# Minibinder substitutions against a Mycoplasma release factor methyltransferase

The starting design is a helical, 90-residue minibinder set against Mycoplasma peptide chain release factor N(5)-glutamine methyltransferase.

Target sequence: MKYKNEFYTRNKNELIKESKDELARIENGEPLHKVLGYIEMTNLKINVEKDVLIPRYETEELVFLAKKYINKKSDVLDLCTGSGYIALALKKMTNANITASDISNEAIEQTKINAKINNLDIEVVKSDLFENIKKKFDVIVSNPPYIPEDNKLSDSVINHEPHLALFGGKDGNDIYKLIMKDVFKFLNKDGIIIFEISEDNVDYFRKNNFKIIKDINNKNRIALLSRK

Starting design: MKEKEPFTKIAKRPVKHVIRLMIYDLDQVEDPEEAKELKKEMMEFLNFVKSEFILSNKNISILDEQLDILEDDSLTNEEQAELMDEALRR

Predicted complex (target, then binder):
Amino acid sequence: MKYKNEFYTRNKNELIKESKDELARIENGEPLHKVLGYIEMTNLKINVEKDVLIPRYETEELVFLAKKYINKKSDVLDLCTGSGYIALALKKMTNANITASDISNEAIEQTKINAKINNLDIEVVKSDLFENIKKKFDVIVSNPPYIPEDNKLSDSVINHEPHLALFGGKDGNDIYKLIMKDVFKFLNKDGIIIFEISEDNVDYFRKNNFKIIKDINNKNRIALLSRK
Amino acid sequence: MKEKEPFTKIAKRPVKHVIRLMIYDLDQVEDPEEAKELKKEMMEFLNFVKSEFILSNKNISILDEQLDILEDDSLTNEEQAELMDEALRR
């Protein structure tokens, strides 16, 4: 029962009964997917053993939307790739020319591991945003850090995931603003930038003429803007 | 980040996300025999949701529409996936 098992896994009602040590770590508040060392999303196996953000299931919505703007000839950038999930999902769905970039050596290493695990061929570039990006793209997709520093998080998130990946400055928008400063230099004509966003930062995107798209749970999740 | 809830309702995040994954899988399948088996598994999950959860009339209607789309032999897999996605968003 493929989809019934998927439901139980995502709902966390069916704990994996691998060992006493894993159960104890889960009972101590470690995130399930850090204990397992991987998460399965869109039929990909995403290793998260390195110091990277565990991709959230909500990020599948970003991937499904971005796919609509991508064909096999498209050049696509996953900016702030983390584990490589977005890049690898889009590669599998579209067979486009995918580049994944991150400032973190851990993210670059994790992304390369995940590309190998899933037998997908993508370009992986260590870059502080656009500093080492040498070409333009038809689609830029990004889920950068956007959680304000004073926002409350569960202990399991704070203690076991990289803080750099979670925090985006005082109002949660600092990384988005830095990306927007230069992004149009790296988009082809009619190219688009697509962000994952949250309810906490949606007003910035409205004020900057982004199209705002809700996820299947009616939460503001995606901001999209075209280059003219 | 996880919120604790005392009871999982239909249209909660996990059910909708699995249906979205089903739609993605349907859009990707090319082999007719694999597609037939996939649709069988998809219908099985939709019926599981109908049997195991307390559902609003709206959610029952959405699930019934999903099942009707999957059973429509006049549609391609891509057409079925598109219609199912539209129904899921309502």

Binder helices 1 and 2 surround the target's Y3 and F7 with mostly hydrophobic side chains. Helix 1 also reaches target F64, M93 and I216, and forms salt bridges with target K2, E61 and K67.

All structures and binding effects here are computed by a model, not measured. Each mutant is built on and compared with the baseline, the best design up to that point.

## 1. R20D

Binder R20, in helix 1, forms a salt bridge with target E61 and rests against F64. The aspartate mutant is predicted to bind worse and is dropped. The model cannot place it reliably, but reversing the charge beside E61 probably turns attraction into repulsion.

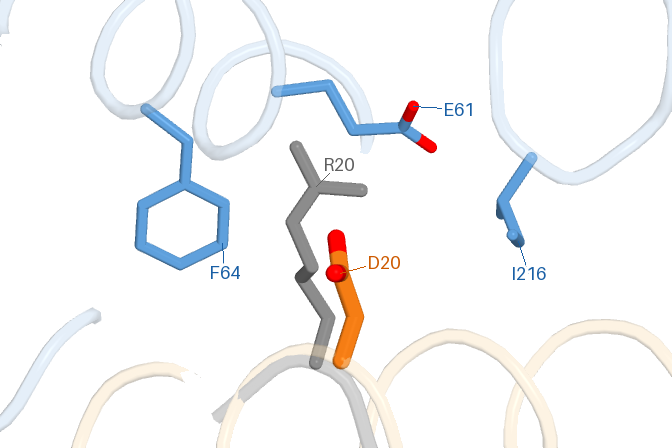
R20D near target E61, F64 and I216, with the old side chain gray, the new one orange and target residues blue. Each close-up shows one of several predicted models, with close polar atoms joined by dashes; only those that persist from model to model count as bonds in the text.

## 2. M42F

M42, in binder helix 2, lies against target Y3. With phenylalanine, predicted binding is essentially unchanged, so methionine stays. The pose is too uncertain to show how the ring fits.

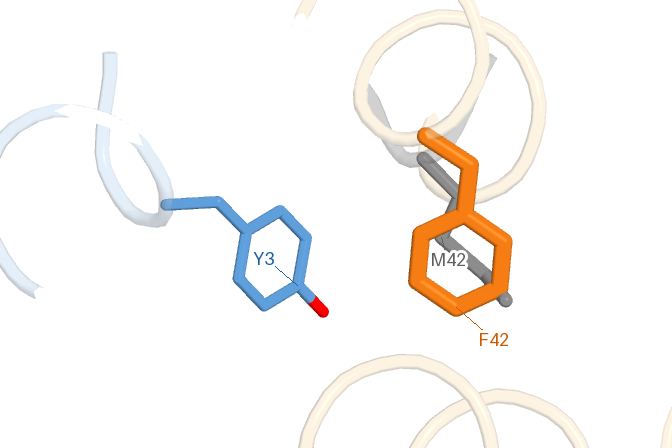
M42F beside target Y3.

## 3. H17Q

Binder H17, in helix 1, contacts target E58 and I216. Glutamine here is predicted to improve binding, and the mutant becomes the baseline. Q17 hydrogen-bonds to target R10, while binder E41 gains a hydrogen bond to the backbone of target K2. The flexible, neutral amide probably suits the arginine better than the histidine ring does.

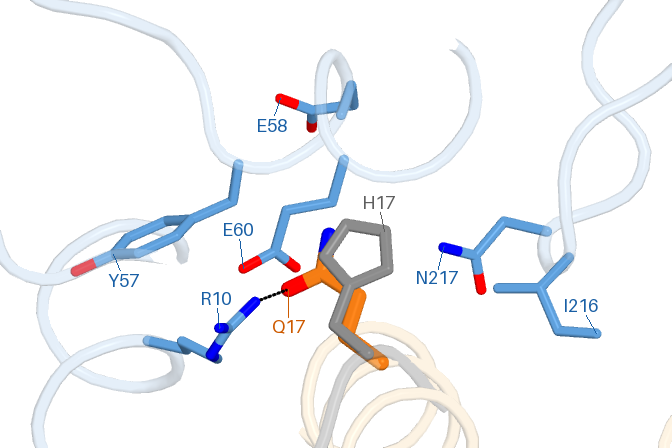
H17Q among target R10, Y57, E58, E60, I216 and N217.

## 4. E44L

E44, in binder helix 2, only grazes target M1. The leucine mutant ranks lower and is set aside. L44 finds no lasting partner, and the pose shifts: binder F7 meets target L15, L23 and I26, while binder I10 leaves target L15 and E18, and binder R13 leaves target E14. A largely exposed position may favor a charged side chain.

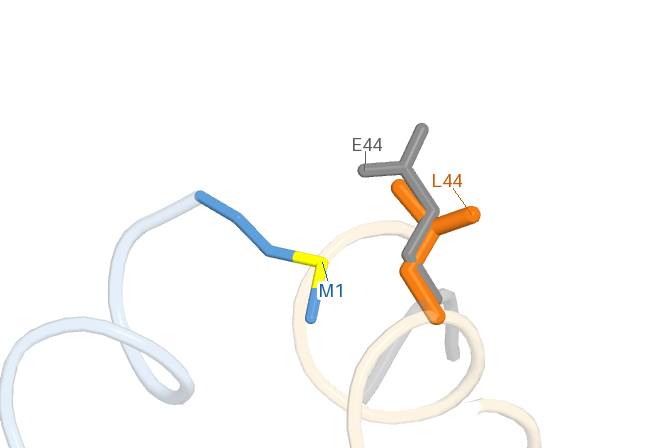
E44L near target M1.

## 5. L38D

Binder L38, in helix 2, sits against target Y3. Aspartate is predicted to impair binding, so leucine is retained. D38 hardly reaches Y3, and the binder shifts, with residues 10 to 12 picking up contacts to target N5, F7 and T9. A short carboxylate is probably a poor replacement for nonpolar cover over the tyrosine.

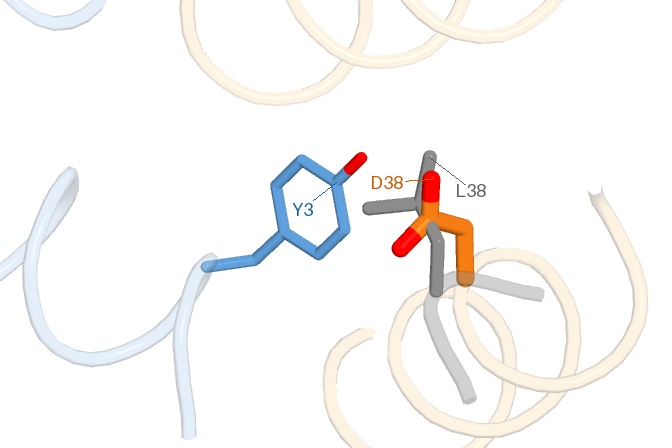
L38D beside target Y3.

## 6. F45K

F45, in binder helix 2, touches target Y3, K4 and F7. Lysine leaves predicted binding about level, and the baseline stands. However, the mutant adopts a different pose, with K45 just brushing target N11. The tie therefore does not show that the original arrangement can do without phenylalanine.

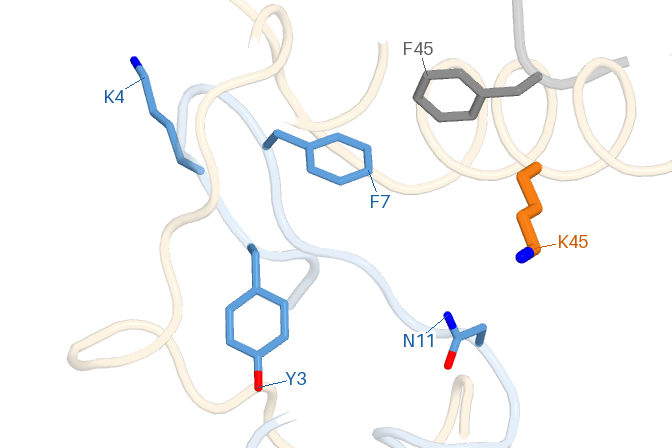
F45K with target Y3, K4, F7 and N11.

## 7. A11D

Binder A11, in helix 1, makes only glancing contact with target F7 and N11. The aspartate mutant is predicted to bind far better and takes over as the baseline. The backbone of D11 hydrogen-bonds to target N11, and that of binder R13 to target N217. Binder I10 and R13 give up contacts with target L15, E18 and E14. Because the new bonds use backbone atoms, the aspartate may act indirectly, by settling how this end of the helix sits.

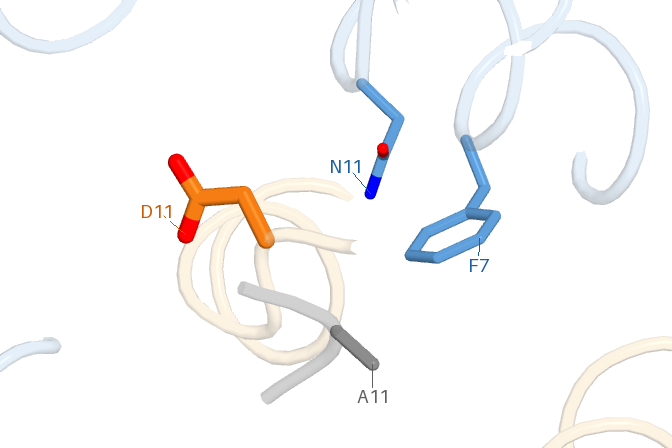
A11D next to target F7 and N11.

## 8. M22I

M22, in binder helix 1, leans on target Y3. Isoleucine makes no appreciable difference to predicted binding and is not adopted. I22 keeps the contact, suggesting that either hydrophobic shape serves.

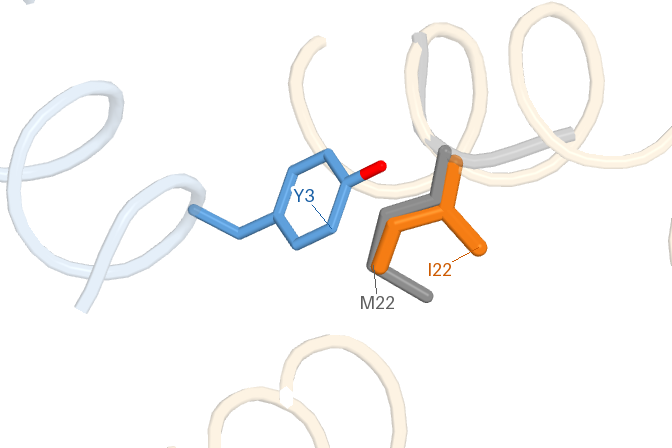
M22I beside target Y3.

## 9. K12R and F48W

Binder K12, in helix 1, has no persistent target partner, while F48, in helix 2, lies against target K4, F7 and Y8. The double mutant is inferior by the score and is discarded. R12 skims target N217, and W48 keeps the same neighbors as phenylalanine. The contacts do not explain the decline, and neither substitution can be singled out.

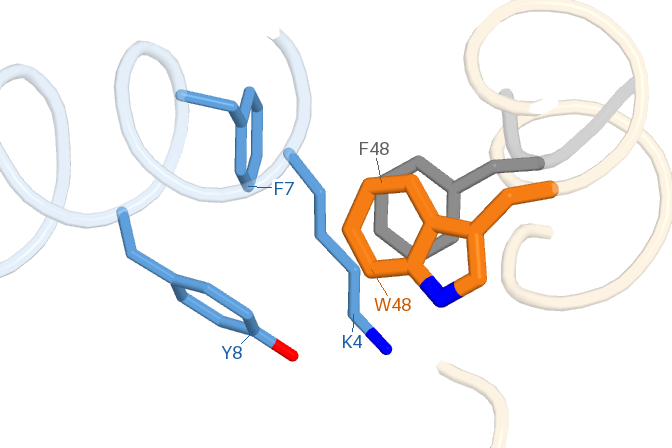
F48W against target K4, F7 and Y8.

## 10. K9Q and R13G

In binder helix 1, K9 lightly touches target N11. Binder R13 forms a salt bridge with target E58 and meets N217 through both packing and a backbone hydrogen bond. Predicted binding is reduced, and neither substitution is kept.

Q9 has no stable contact. G13 retains the backbone bond but loses the salt bridge and packing, and binder D11 loses its bond to target N11. Removing the arginine, or loosening the helix with glycine, could be responsible, though K9Q may contribute.

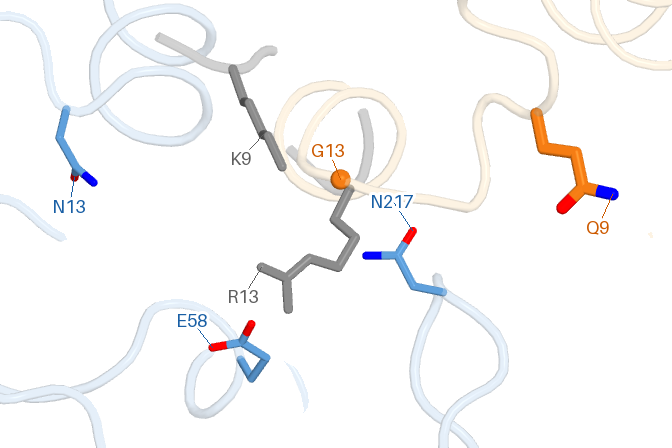
R13G and K9Q with target N13, E58 and N217.

## 11. Q17S and F48W

Binder Q17 hydrogen-bonds to target R10, and binder F48 contacts target K4, F7 and Y8. This combination ranks lower, leaving the baseline in place.

Both new residues keep those contacts. Elsewhere, binder D11 and R13 lose their backbone bonds to target N11 and N217, although binder K16, L21 and D27 gain contacts with target I216, Y3 and K67, respectively. F48W is shared with mutant 9, so its bulk is a suspect, but neither mutant isolates it.

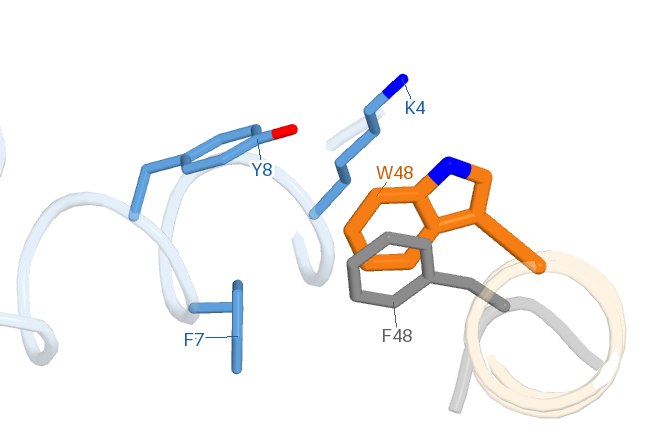
F48W with target K4, F7 and Y8.

## 12. I10T and P14A

In binder helix 1, I10 rests on target F7, and P14 on target F7 and R10. The pair is predicted to bind better, and both substitutions enter the baseline.

T10 only brushes target N11, while A14 fits against F7 and N11. Binder D11 now hydrogen-bonds to N11 through its side chain instead of its backbone. Binder K16 gains a bond to the target I216 backbone and Q17 packs against target R10, while binder R13 loses its bond to target N217. Replacing proline may allow a more regular helix, but the credit cannot be divided between the substitutions.

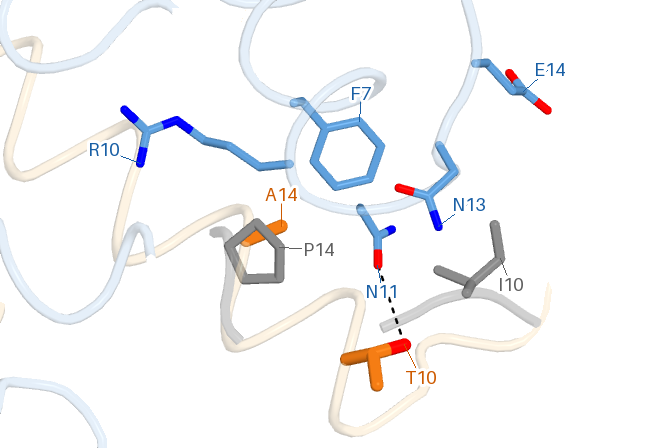
P14A and I10T near target F7, R10, N11, N13 and E14.

## 13. Q17K

Binder Q17 now lies against target R10. Lysine is predicted to impair binding severely, so glutamine remains. K17 does form a salt bridge with target E58, but it leaves R10. Binder R20 also loses contact with target I216, and binder R13 comes close to the like-charged target K219. A positive charge near R10 may cost more than the new salt bridge returns.

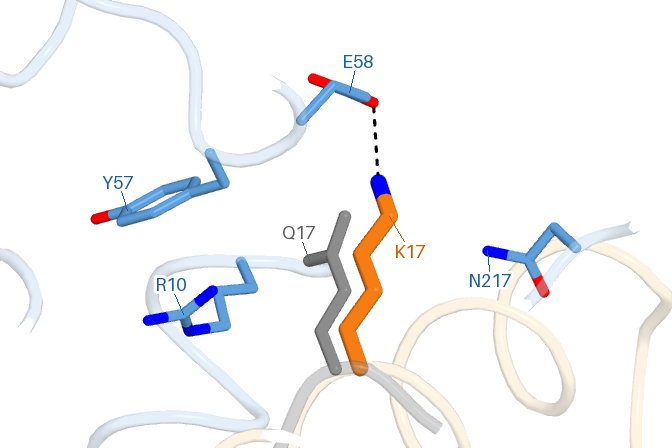
Q17K among target R10, Y57, E58 and N217.

## 14. K16Y and E41V

Binder K16, in helix 1, packs against target I216 and hydrogen-bonds to its backbone. E41, in binder helix 2, touches target Y3. The mutant ranks far lower and is not carried forward. With no dependable pose, the cause is unclear: losing the lysine's hydrogen bond is plausible, but E41V could matter as well.

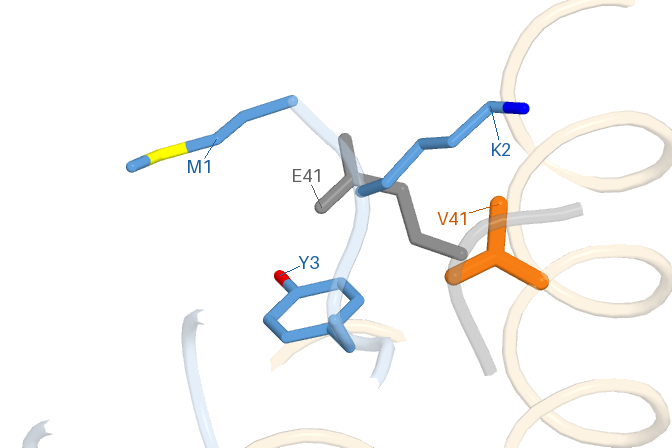
E41V near target M1, K2 and Y3.

## 15. N59D

N59, in binder helix 3, makes no sustained contact with the target. Predicted binding is about the same with aspartate, and the baseline is kept. D59 likewise stays clear of the target, which probably explains the tie. Elsewhere, binder R89 approaches the like-charged target K68.

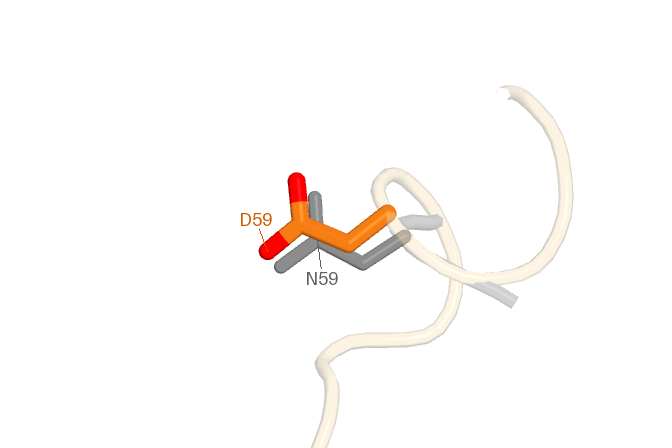
N59D, with no target residue close enough to be drawn.

## What the predictions favor

The best design is mutant 12, which carries I10T, A11D, P14A and H17Q. It ranks far higher than the start, and its interface is modelled with confidence.

Final design: MKEKEPFTKTDKRAVKQVIRLMIYDLDQVEDPEEAKELKKEMMEFLNFVKSEFILSNKNISILDEQLDILEDDSLTNEEQAELMDEALRR

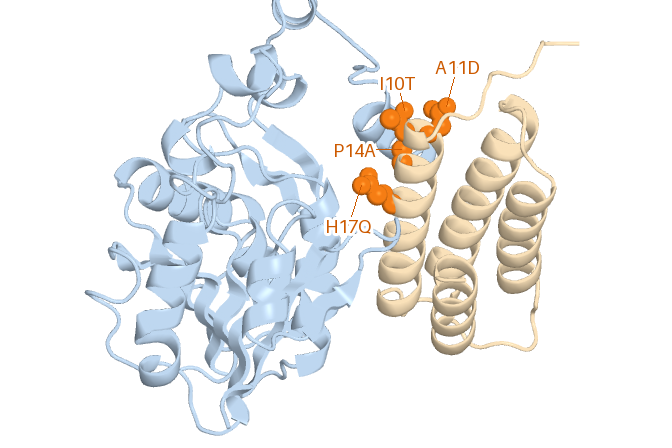
The final complex, with the target pale blue, the binder pale orange and side chains that differ from the start as orange spheres.

The predictions favor hydrophobic cover over target Y3 and F7, supplied by binder V15, V18, L21, M22, L38, M42, F45, F48 and F53. Isoleucine also serves at position 22. Binder Y24 lies against target T42, F64 and M93, and D25 pairs with target K2 and hydrogen-bonds to Y3 and N43, though neither position is varied here.

Along binder helix 1, the favored pattern is aspartate at 11 facing target N11, neutral glutamine at 17 against target R10, and arginine at 20 opposite target E61. Threonine at 10 and alanine at 14 are favored as a pair. Binder R13 and K16, which reach target N217 and I216, are sensible to keep, although the evidence comes from double mutants.

The predictions argue against aspartate at binder positions 20 and 38, lysine at 17 and leucine at 44, and more tentatively against tryptophan at 48.